User: What surface does this minibinder cover on its target, a transcription regulator AsnC/Lrp ligand binding domain-containing protein?

Target: MILGHRLRLDPAKLGRGLQALLSVQVRPHRRELVGPFVERIRALPESLTVFHLTGPDDYLVHVAVADMTDLQRLVLDEFTSRREVARVETRLIFQQWDCGPMLPPSPTAQTG

Starting binder: SNYRLVGLNLTADVDEENGYVYFKGFAYLLDEDDGRIYPLSIFTIYKREDDKYREVFPKLKLQ

Modelled complex:
Amino acid sequence: MILGHRLRLDPAKLGRGLQALLSVQVRPHRRELVGPFVERIRALPESLTVFHLTGPDDYLVHVAVADMTDLQRLVLDEFTSRREVARVETRLIFQQWDCGPMLPPSPTAQTG
Amino acid sequence: SNYRLVGLNLTADVDEENGYVYFKGFAYLLDEDDGRIYPLSIFTIYKREDDKYREVFPKLKLQ
Repeated sequence: MILGHRLRLDPAKLGRGLQALLSVQVRPHRRELVGPFVERIRALPESLTVFHLTGPDDYLVHVAVADMTDLQRLVLDEFTSRREVARVETRLIFQQWDCGPMLPPSPTAQTG
Repeated sequence: SNYRLVGLNLTADVDEENGYVYFKGFAYLLDEDDGRIYPLSIFTIYKREDDKYREVFPKLKLQ
């Protein structure tokens, strides 16, 4: 049985041909606001994936938008508008490759 | 020459106390005629006024 059924949407065919990774740094004094913030970001139509990270950036958000104007508006309206957000770093995605299926770990690794 | 955006690295820093957002970084443009990539420096400042952001730098004049 194949686990999970997922439609793979092409953002360019939906008018969202610009993809980026947003690295979000949250202010340490605003941690109580992070839960609601993450839920809001997960609900955005532009958001494809949200990662909680270790290190200097707290979250990495994969987004898809139509163009640079929409990207800037998204960052201003939905990210930097929040008190918990101190910094957003944006990088464009040039290409994305899907890798092969997940393979189980080696049988001997399970015995420790 | 024909230019295509092939890279972007922008940082938005928030000054919560004074209501500023600072965008800083580079856009990378490919000249499709000669194949070279040219960086374009970006520095833009927005000021929060009520529920809107207004670009306050480098918007200096119209020509």

Model: It covers a strand and the helical surface beside it. The binder's first strand pairs with the target's backbone from Ala86 to Thr90, while its other strands lie over the target's Val75, Leu76 and Thr80. All structures and binding changes here are computed, not measured.

User: Does L10F hurt binding?

Model: No, predicted binding is essentially unchanged, so Leu10 stays. This first-strand residue hydrogen bonds to the target's Thr90 through its backbone. Phenylalanine keeps that link and adds packing against the target's Met68, Leu71, Gln72, Val75 and Thr90. There seems to be room for a ring, but little reward.

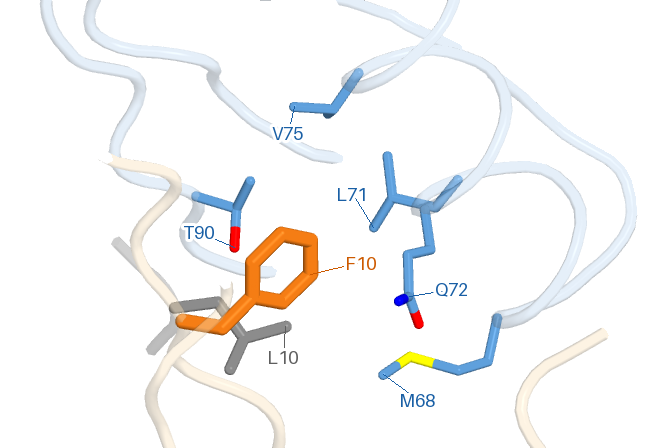
L10F near the target's Met68, Gln72 and Thr90, with the old side chain gray, the new one orange and target residues blue. In every panel, a dashed line is a polar contact in that particular model; the description keeps to bonds found in a majority of the models.

User: Does the L5M+A12I+V21Q variant bind more tightly or more loosely?

Model: Far more loosely, by prediction, with no reliable placement, so it is dropped. The binder's Leu5 normally touches the target's Met68 and Leu92, Ala12 pairs with the target's Val88, and second-strand Val21 rests on the target's Leu76 and Thr80. Added bulk at 12 or polarity at 21 could be responsible, but this round cannot separate the substitutions.

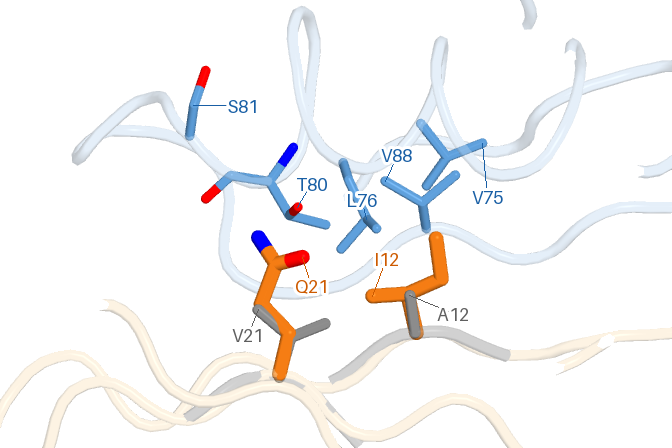
A12I and V21Q laid onto the earlier pose, near the target's Val75, Leu76, Thr80 and Val88.

User: Does N9H+T44W+E55Q favour binding or disfavour it?

Model: The prediction favours it, making this the best design so far. The binder's Asn9 only grazes the target's Thr90, whereas histidine hydrogen bonds to the target's Glu89 and lies against Glu89 and Arg91. On the third strand, Trp44 reaches the target's Met68 and Gln72, where threonine has no lasting contact. Position 55 stays off the interface. Either new ring could plausibly help.

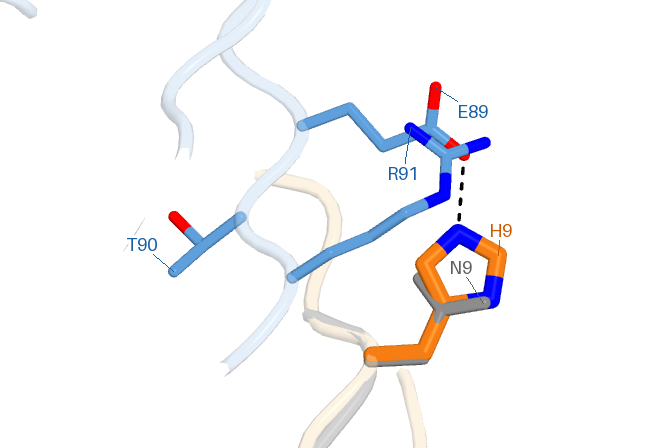
N9H beside the target's Glu89, Thr90 and Arg91.

User: Does the binder bind better with H9F?

Model: No, it is predicted to bind worse, and His9 stays. Phenylalanine still lies against the target's Glu89 and Arg91 but cannot hydrogen bond to Glu89. This charged patch appears to prefer a ring with polar atoms.

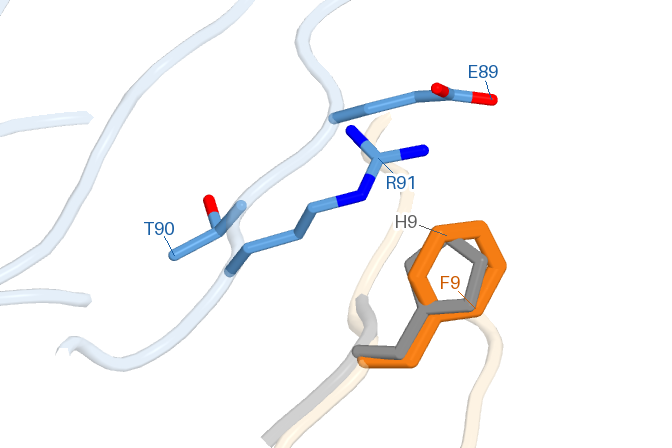
H9F beside the target's Glu89, Thr90 and Arg91.

User: Does A12L hurt binding?

Model: Yes, predicted binding suffers badly and the binder has no dependable pose, so Ala12 stays. It sits in the middle of the paired strand, bonded backbone to backbone with the target's Val88. A larger side chain probably crowds the strands apart.

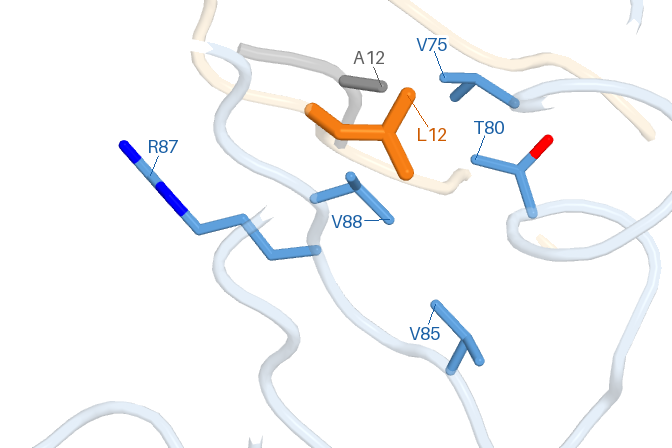
A12L laid onto the earlier pose, near the target's Val75, Thr80 and Val88.

User: Is binding tighter or looser with V14E?

Model: Much looser in the prediction, with the placement uncertain, so Val14 stays. Its backbone bonds to the target's Arg27 and Ala86, and its side chain nestles against the target's Thr80 and Ala86. A charged group likely fits poorly in that sheltered spot, even with arginine nearby.

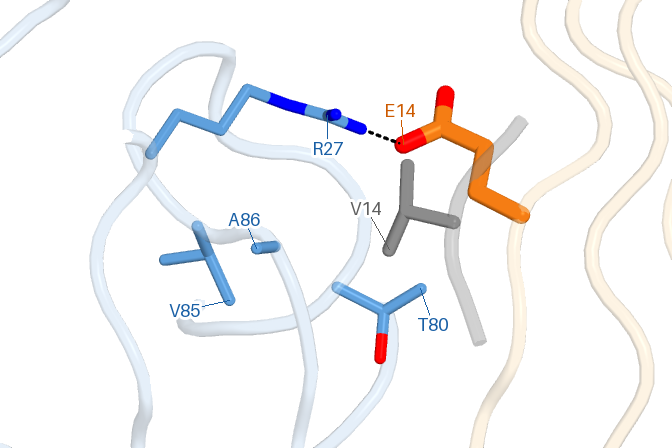
V14E near the target's Arg27, Thr80, Val85 and Ala86.

User: Is T11V+E16P+Y46W favourable or unfavourable?

Model: Favourable, as computed, and it becomes the best design so far. The binder's Val11 keeps threonine's contact with the target's Arg87 and adds Glu89; valine also suits a strand. In the loop, Pro16 gives up salt bridges to the target's Arg27 and Arg30 and rests against Arg27. Third-strand Trp46 still covers the target's Gln72 and Leu76, without tyrosine's hydrogen bond to Gln72. The binder's Tyr53 gains hydrogen bonds to the target's Thr80 and the backbone of Ser81. No single substitution can take the credit.

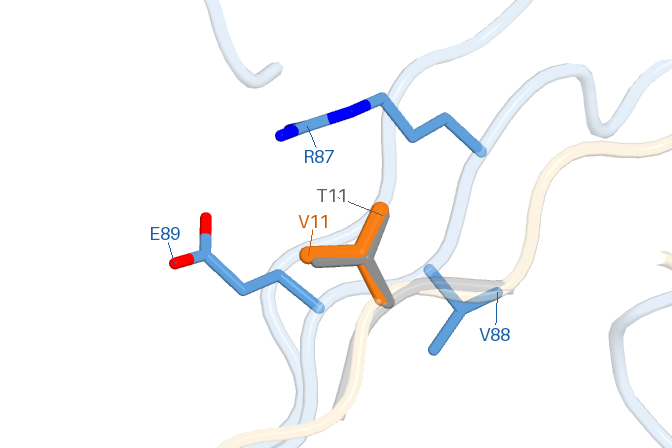
T11V beside the target's Arg87, Val88 and Glu89.

User: Does G7P improve binding?

Model: No, modelled binding is far worse, and Gly7 stays. Glycine only brushes the target's Leu92, while proline meets the target's Leu18 and Met68. Other binder residues shift: Leu8 trades the target's Met68 for Phe94, Leu5 leaves the target's Leu92, and Val14 loses its bond to the target's Arg27. Proline's rigid backbone may distort the first strand.

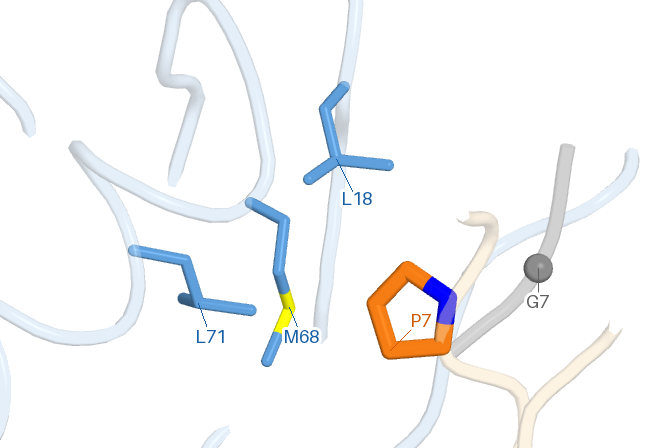
G7P near the target's Leu18, Met68 and Leu71, with the old binder laid onto the new pose.

User: Does L8Y+L10R+Y53F harm binding?

Model: Yes, severely in the prediction, which finds no convincing pose, so it is discarded. The binder's Leu8 normally touches the target's Met68 and Leu92 and pairs with Leu92's backbone. Tyrosine may crowd that spot, Arg10 brings charge near a largely nonpolar surface, and fourth-strand Phe53 lacks the hydroxyl for bonding to the target's Thr80 and Ser81. Any of these could contribute.

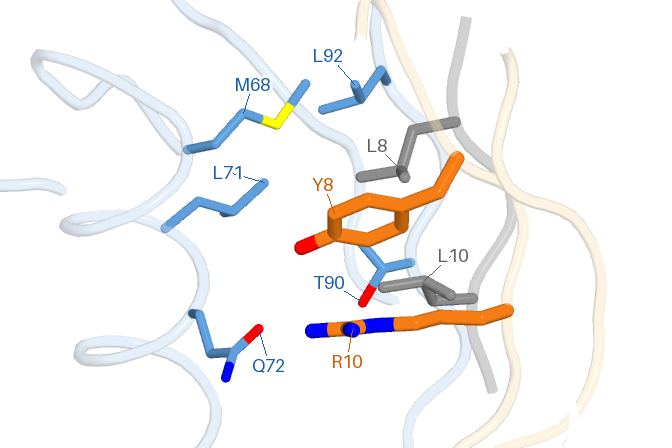
L8Y and L10R near the target's Met68, Gln72, Thr90 and Leu92.

User: Does L10Q tighten or loosen binding?

Model: Neither; it is expected to bind about as well, so Leu10 stays. Glutamine keeps the backbone link to the target's Thr90, packs against it and hydrogen bonds to the target's Gln72. The binder's Phe23 gains contact with that glutamine, but Trp44 and Trp46 lose theirs, and Tyr53 loses its bond to the target's Thr80. Gains and losses may cancel.

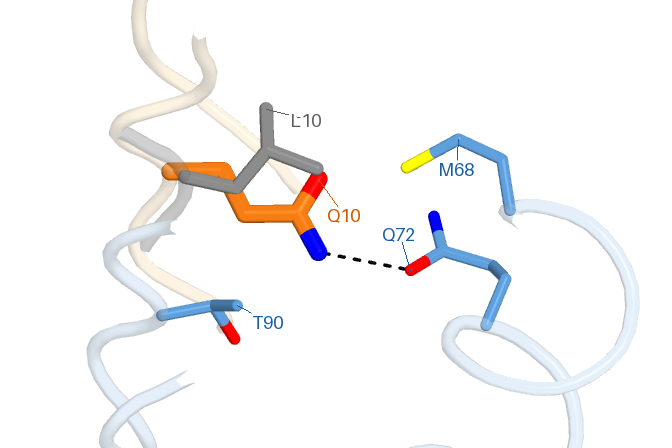
L10Q near the target's Met68, Gln72 and Thr90.

User: Does D13E favour binding or disfavour it?

Model: Neither, the prediction suggests, and it is not adopted here. Both acids form a salt bridge from the first strand to the target's Arg87. The longer glutamate also lies against that arginine, with no evident benefit.

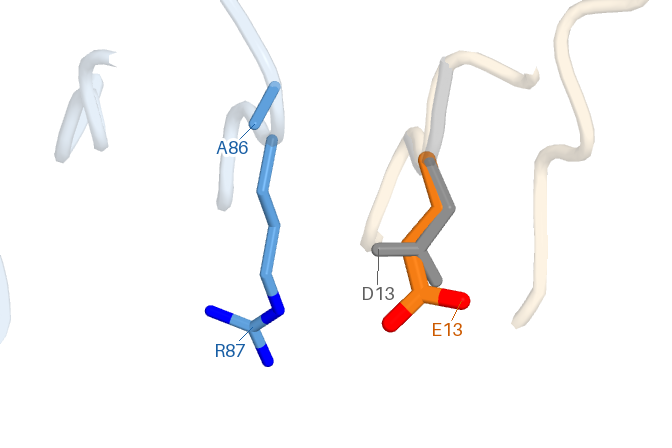
D13E beside the target's Ala86 and Arg87.

User: Does the binder bind better with P58A?

Model: Yes, predicted binding improves, giving a new best design so far. Neither residue at this fourth-strand position steadily touches the target, so contacts do not explain it. Removing proline might let the binder's own strand form more regularly.

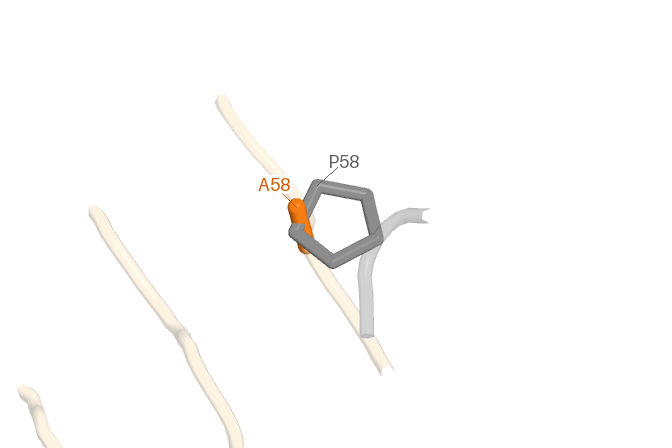
P58A, with no target residue close enough to be drawn.

User: Does L10M+V14A+Y53Q hurt binding?

Model: Yes, the computed loss is large, and the variant is dropped. The binder's Met10 adds packing on the target's Met68 and Thr90. Ala14 keeps its backbone bonds but loses side-chain contact with the target's Ala86. Gln53 bonds to the backbone of the target's Leu76, replacing tyrosine's packing on Leu76 and Ser81 and its bond to Ser81. The binder's Leu8 also loses packing on the target's Leu92, while Leu5 reaches the target's Leu18. Since position 10 tolerates other neutral residues, reduced packing at 14 or 53 is the likelier cause.

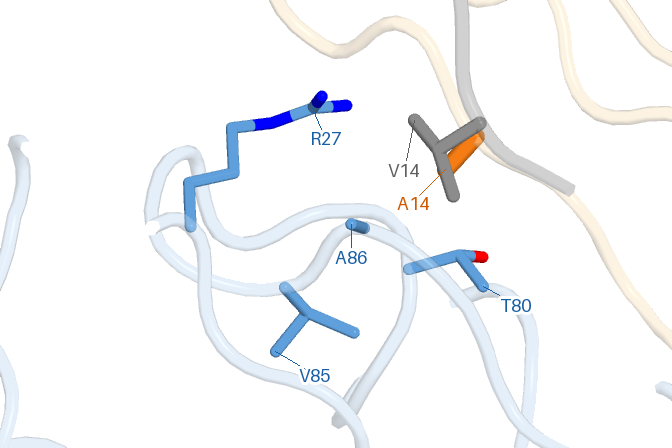
V14A near the target's Arg27, Thr80, Val85 and Ala86.

User: Is binding tighter or looser with A12I alone?

Model: Far looser, by prediction, so Ala12 stays. Isoleucine keeps the backbone pairing with the target's Val88 and adds packing on Val75 and Val88, but the binder's Val14 and Pro16 both lose the target's Arg27. As with leucine, bulk seems to disturb the strand's fit.

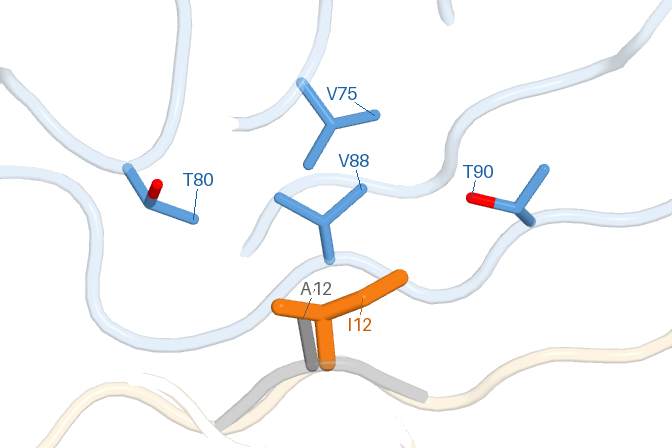
A12I near the target's Val75, Thr80, Val88 and Thr90.

User: Is D13E+V56I+L60E favourable or unfavourable?

Model: It is predicted to be favourable and becomes the best design so far. The binder's Glu13 preserves aspartate's packing and salt bridge with the target's Arg87. Positions 56 and 60, on the fourth strand, make no lasting target contact before or after. D13E alone is neutral in an earlier design, so the gain may come from those two or from the combination; contacts do not account for it.

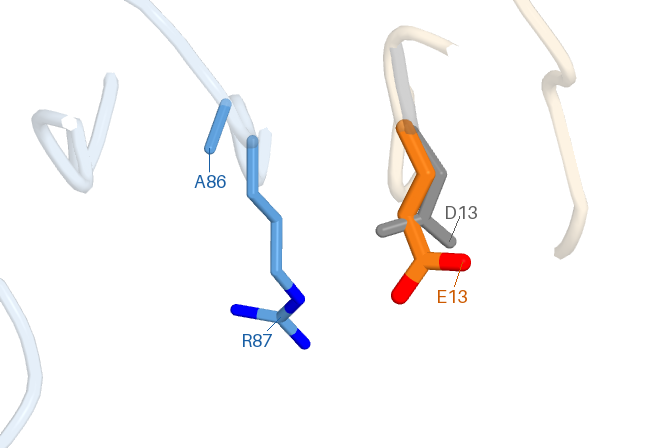
D13E beside the target's Ala86 and Arg87.

User: Does K24T improve binding?

Model: No, modelled binding is about the same, and it is not adopted here. Neither lysine nor threonine at this second-strand position holds a contact with the target.

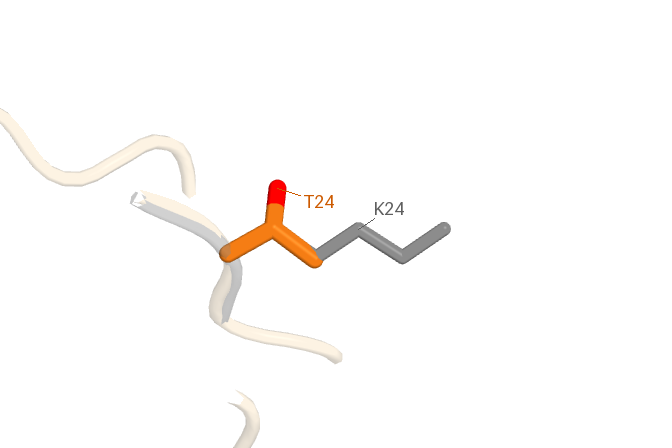
K24T, with no target residue near enough to be drawn.

User: Does G7V+A12E+F23Y harm binding?

Model: Yes, predicted binding falls sharply, with no trustworthy pose, so it is discarded. Val7 adds bulk near the target's Leu92, and Glu12 puts size and charge opposite the target's Val88. Tyr23 adds a hydroxyl to a second-strand ring that normally sits on the target's Gln72, Val75 and Leu76. Position 12 is a suspect, given its other variants, but is not isolated here.

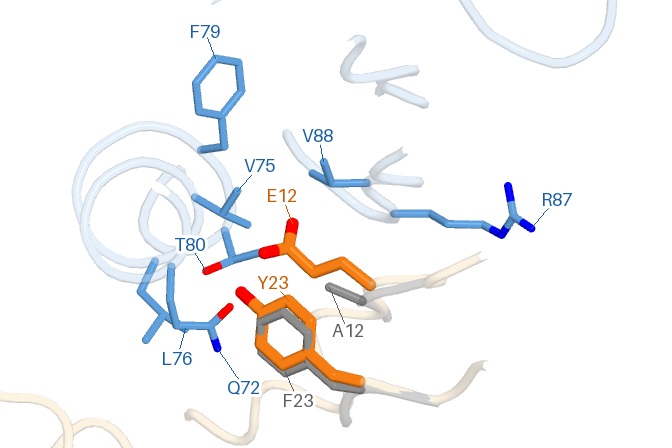
F23Y and A12E laid onto the earlier pose, near the target's Gln72, Val75, Leu76 and Val88.

User: Does Y20K+K24T+D51G bind more tightly or more loosely?

Model: More tightly, by prediction, and it is kept. Positions 20 and 24 on the binder's second strand and 51 in a loop have no steady target contact before or after, so the interface offers no explanation. K24T alone is neutral, which points to the other substitutions or the combination. Glycine might ease the loop's turn.

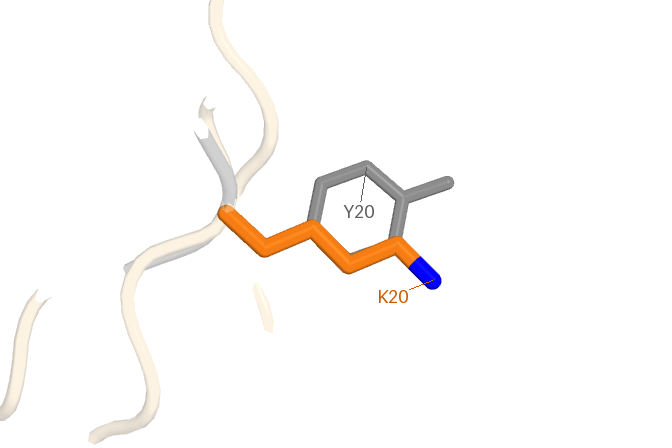
Y20K, with the old binder laid onto the new pose and no target residue close enough to be drawn.

User: Which design is best overall?

Model: The one from that round, with a confidently modelled interface and far better predicted binding than the start. It carries N9H+T11V+D13E+E16P+Y20K+K24T+T44W+Y46W+D51G+E55Q+V56I+P58A+L60E.

Final binder: SNYRLVGLHLVAEVDPENGKVYFTGFAYLLDEDDGRIYPLSIFWIWKREDGKYRQIFAKEKLQ

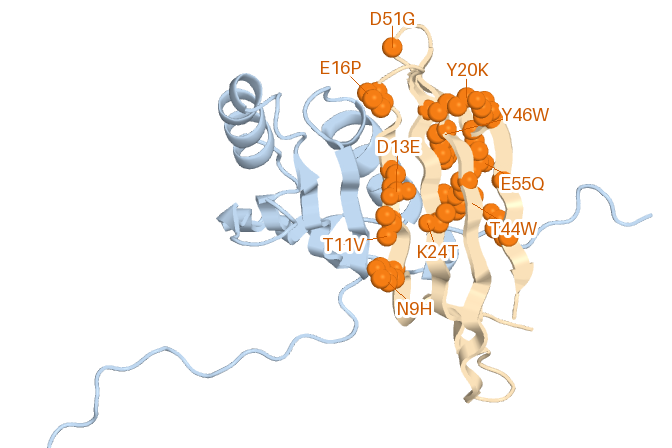
The final complex, with the target pale blue, the binder pale orange and side chains that differ from the start as orange spheres.

User: What does this target want from a binder?

Model: The predictions favour an undistorted strand, with binder positions 8, 10, 12 and 14 pairing with the target's Leu92, Thr90, Val88 and Ala86. They favour small alanine at 12, nonpolar valine at 14, and histidine at 9 to hydrogen bond with the target's Glu89. Position 10 accepts leucine, phenylalanine or glutamine, and either acid serves at 13, beside the target's Arg87.

The best design also places the binder's Leu5 and Leu8 on the target's Met68 and Leu92. It covers the helical surface from the target's Gln72 to Ser81 with the binder's Val21, Phe23, Trp44, Trp46 and Tyr53, whose hydroxyl can add hydrogen bonds. These nonpolar and aromatic choices are less certain, since none is tested alone. Away from the interface, alanine is favoured over proline at 58.

The predictions argue against proline at 7, phenylalanine at 9, bulk at 12 and glutamate at 14, and against added contacts that come at the cost of the strand's fit.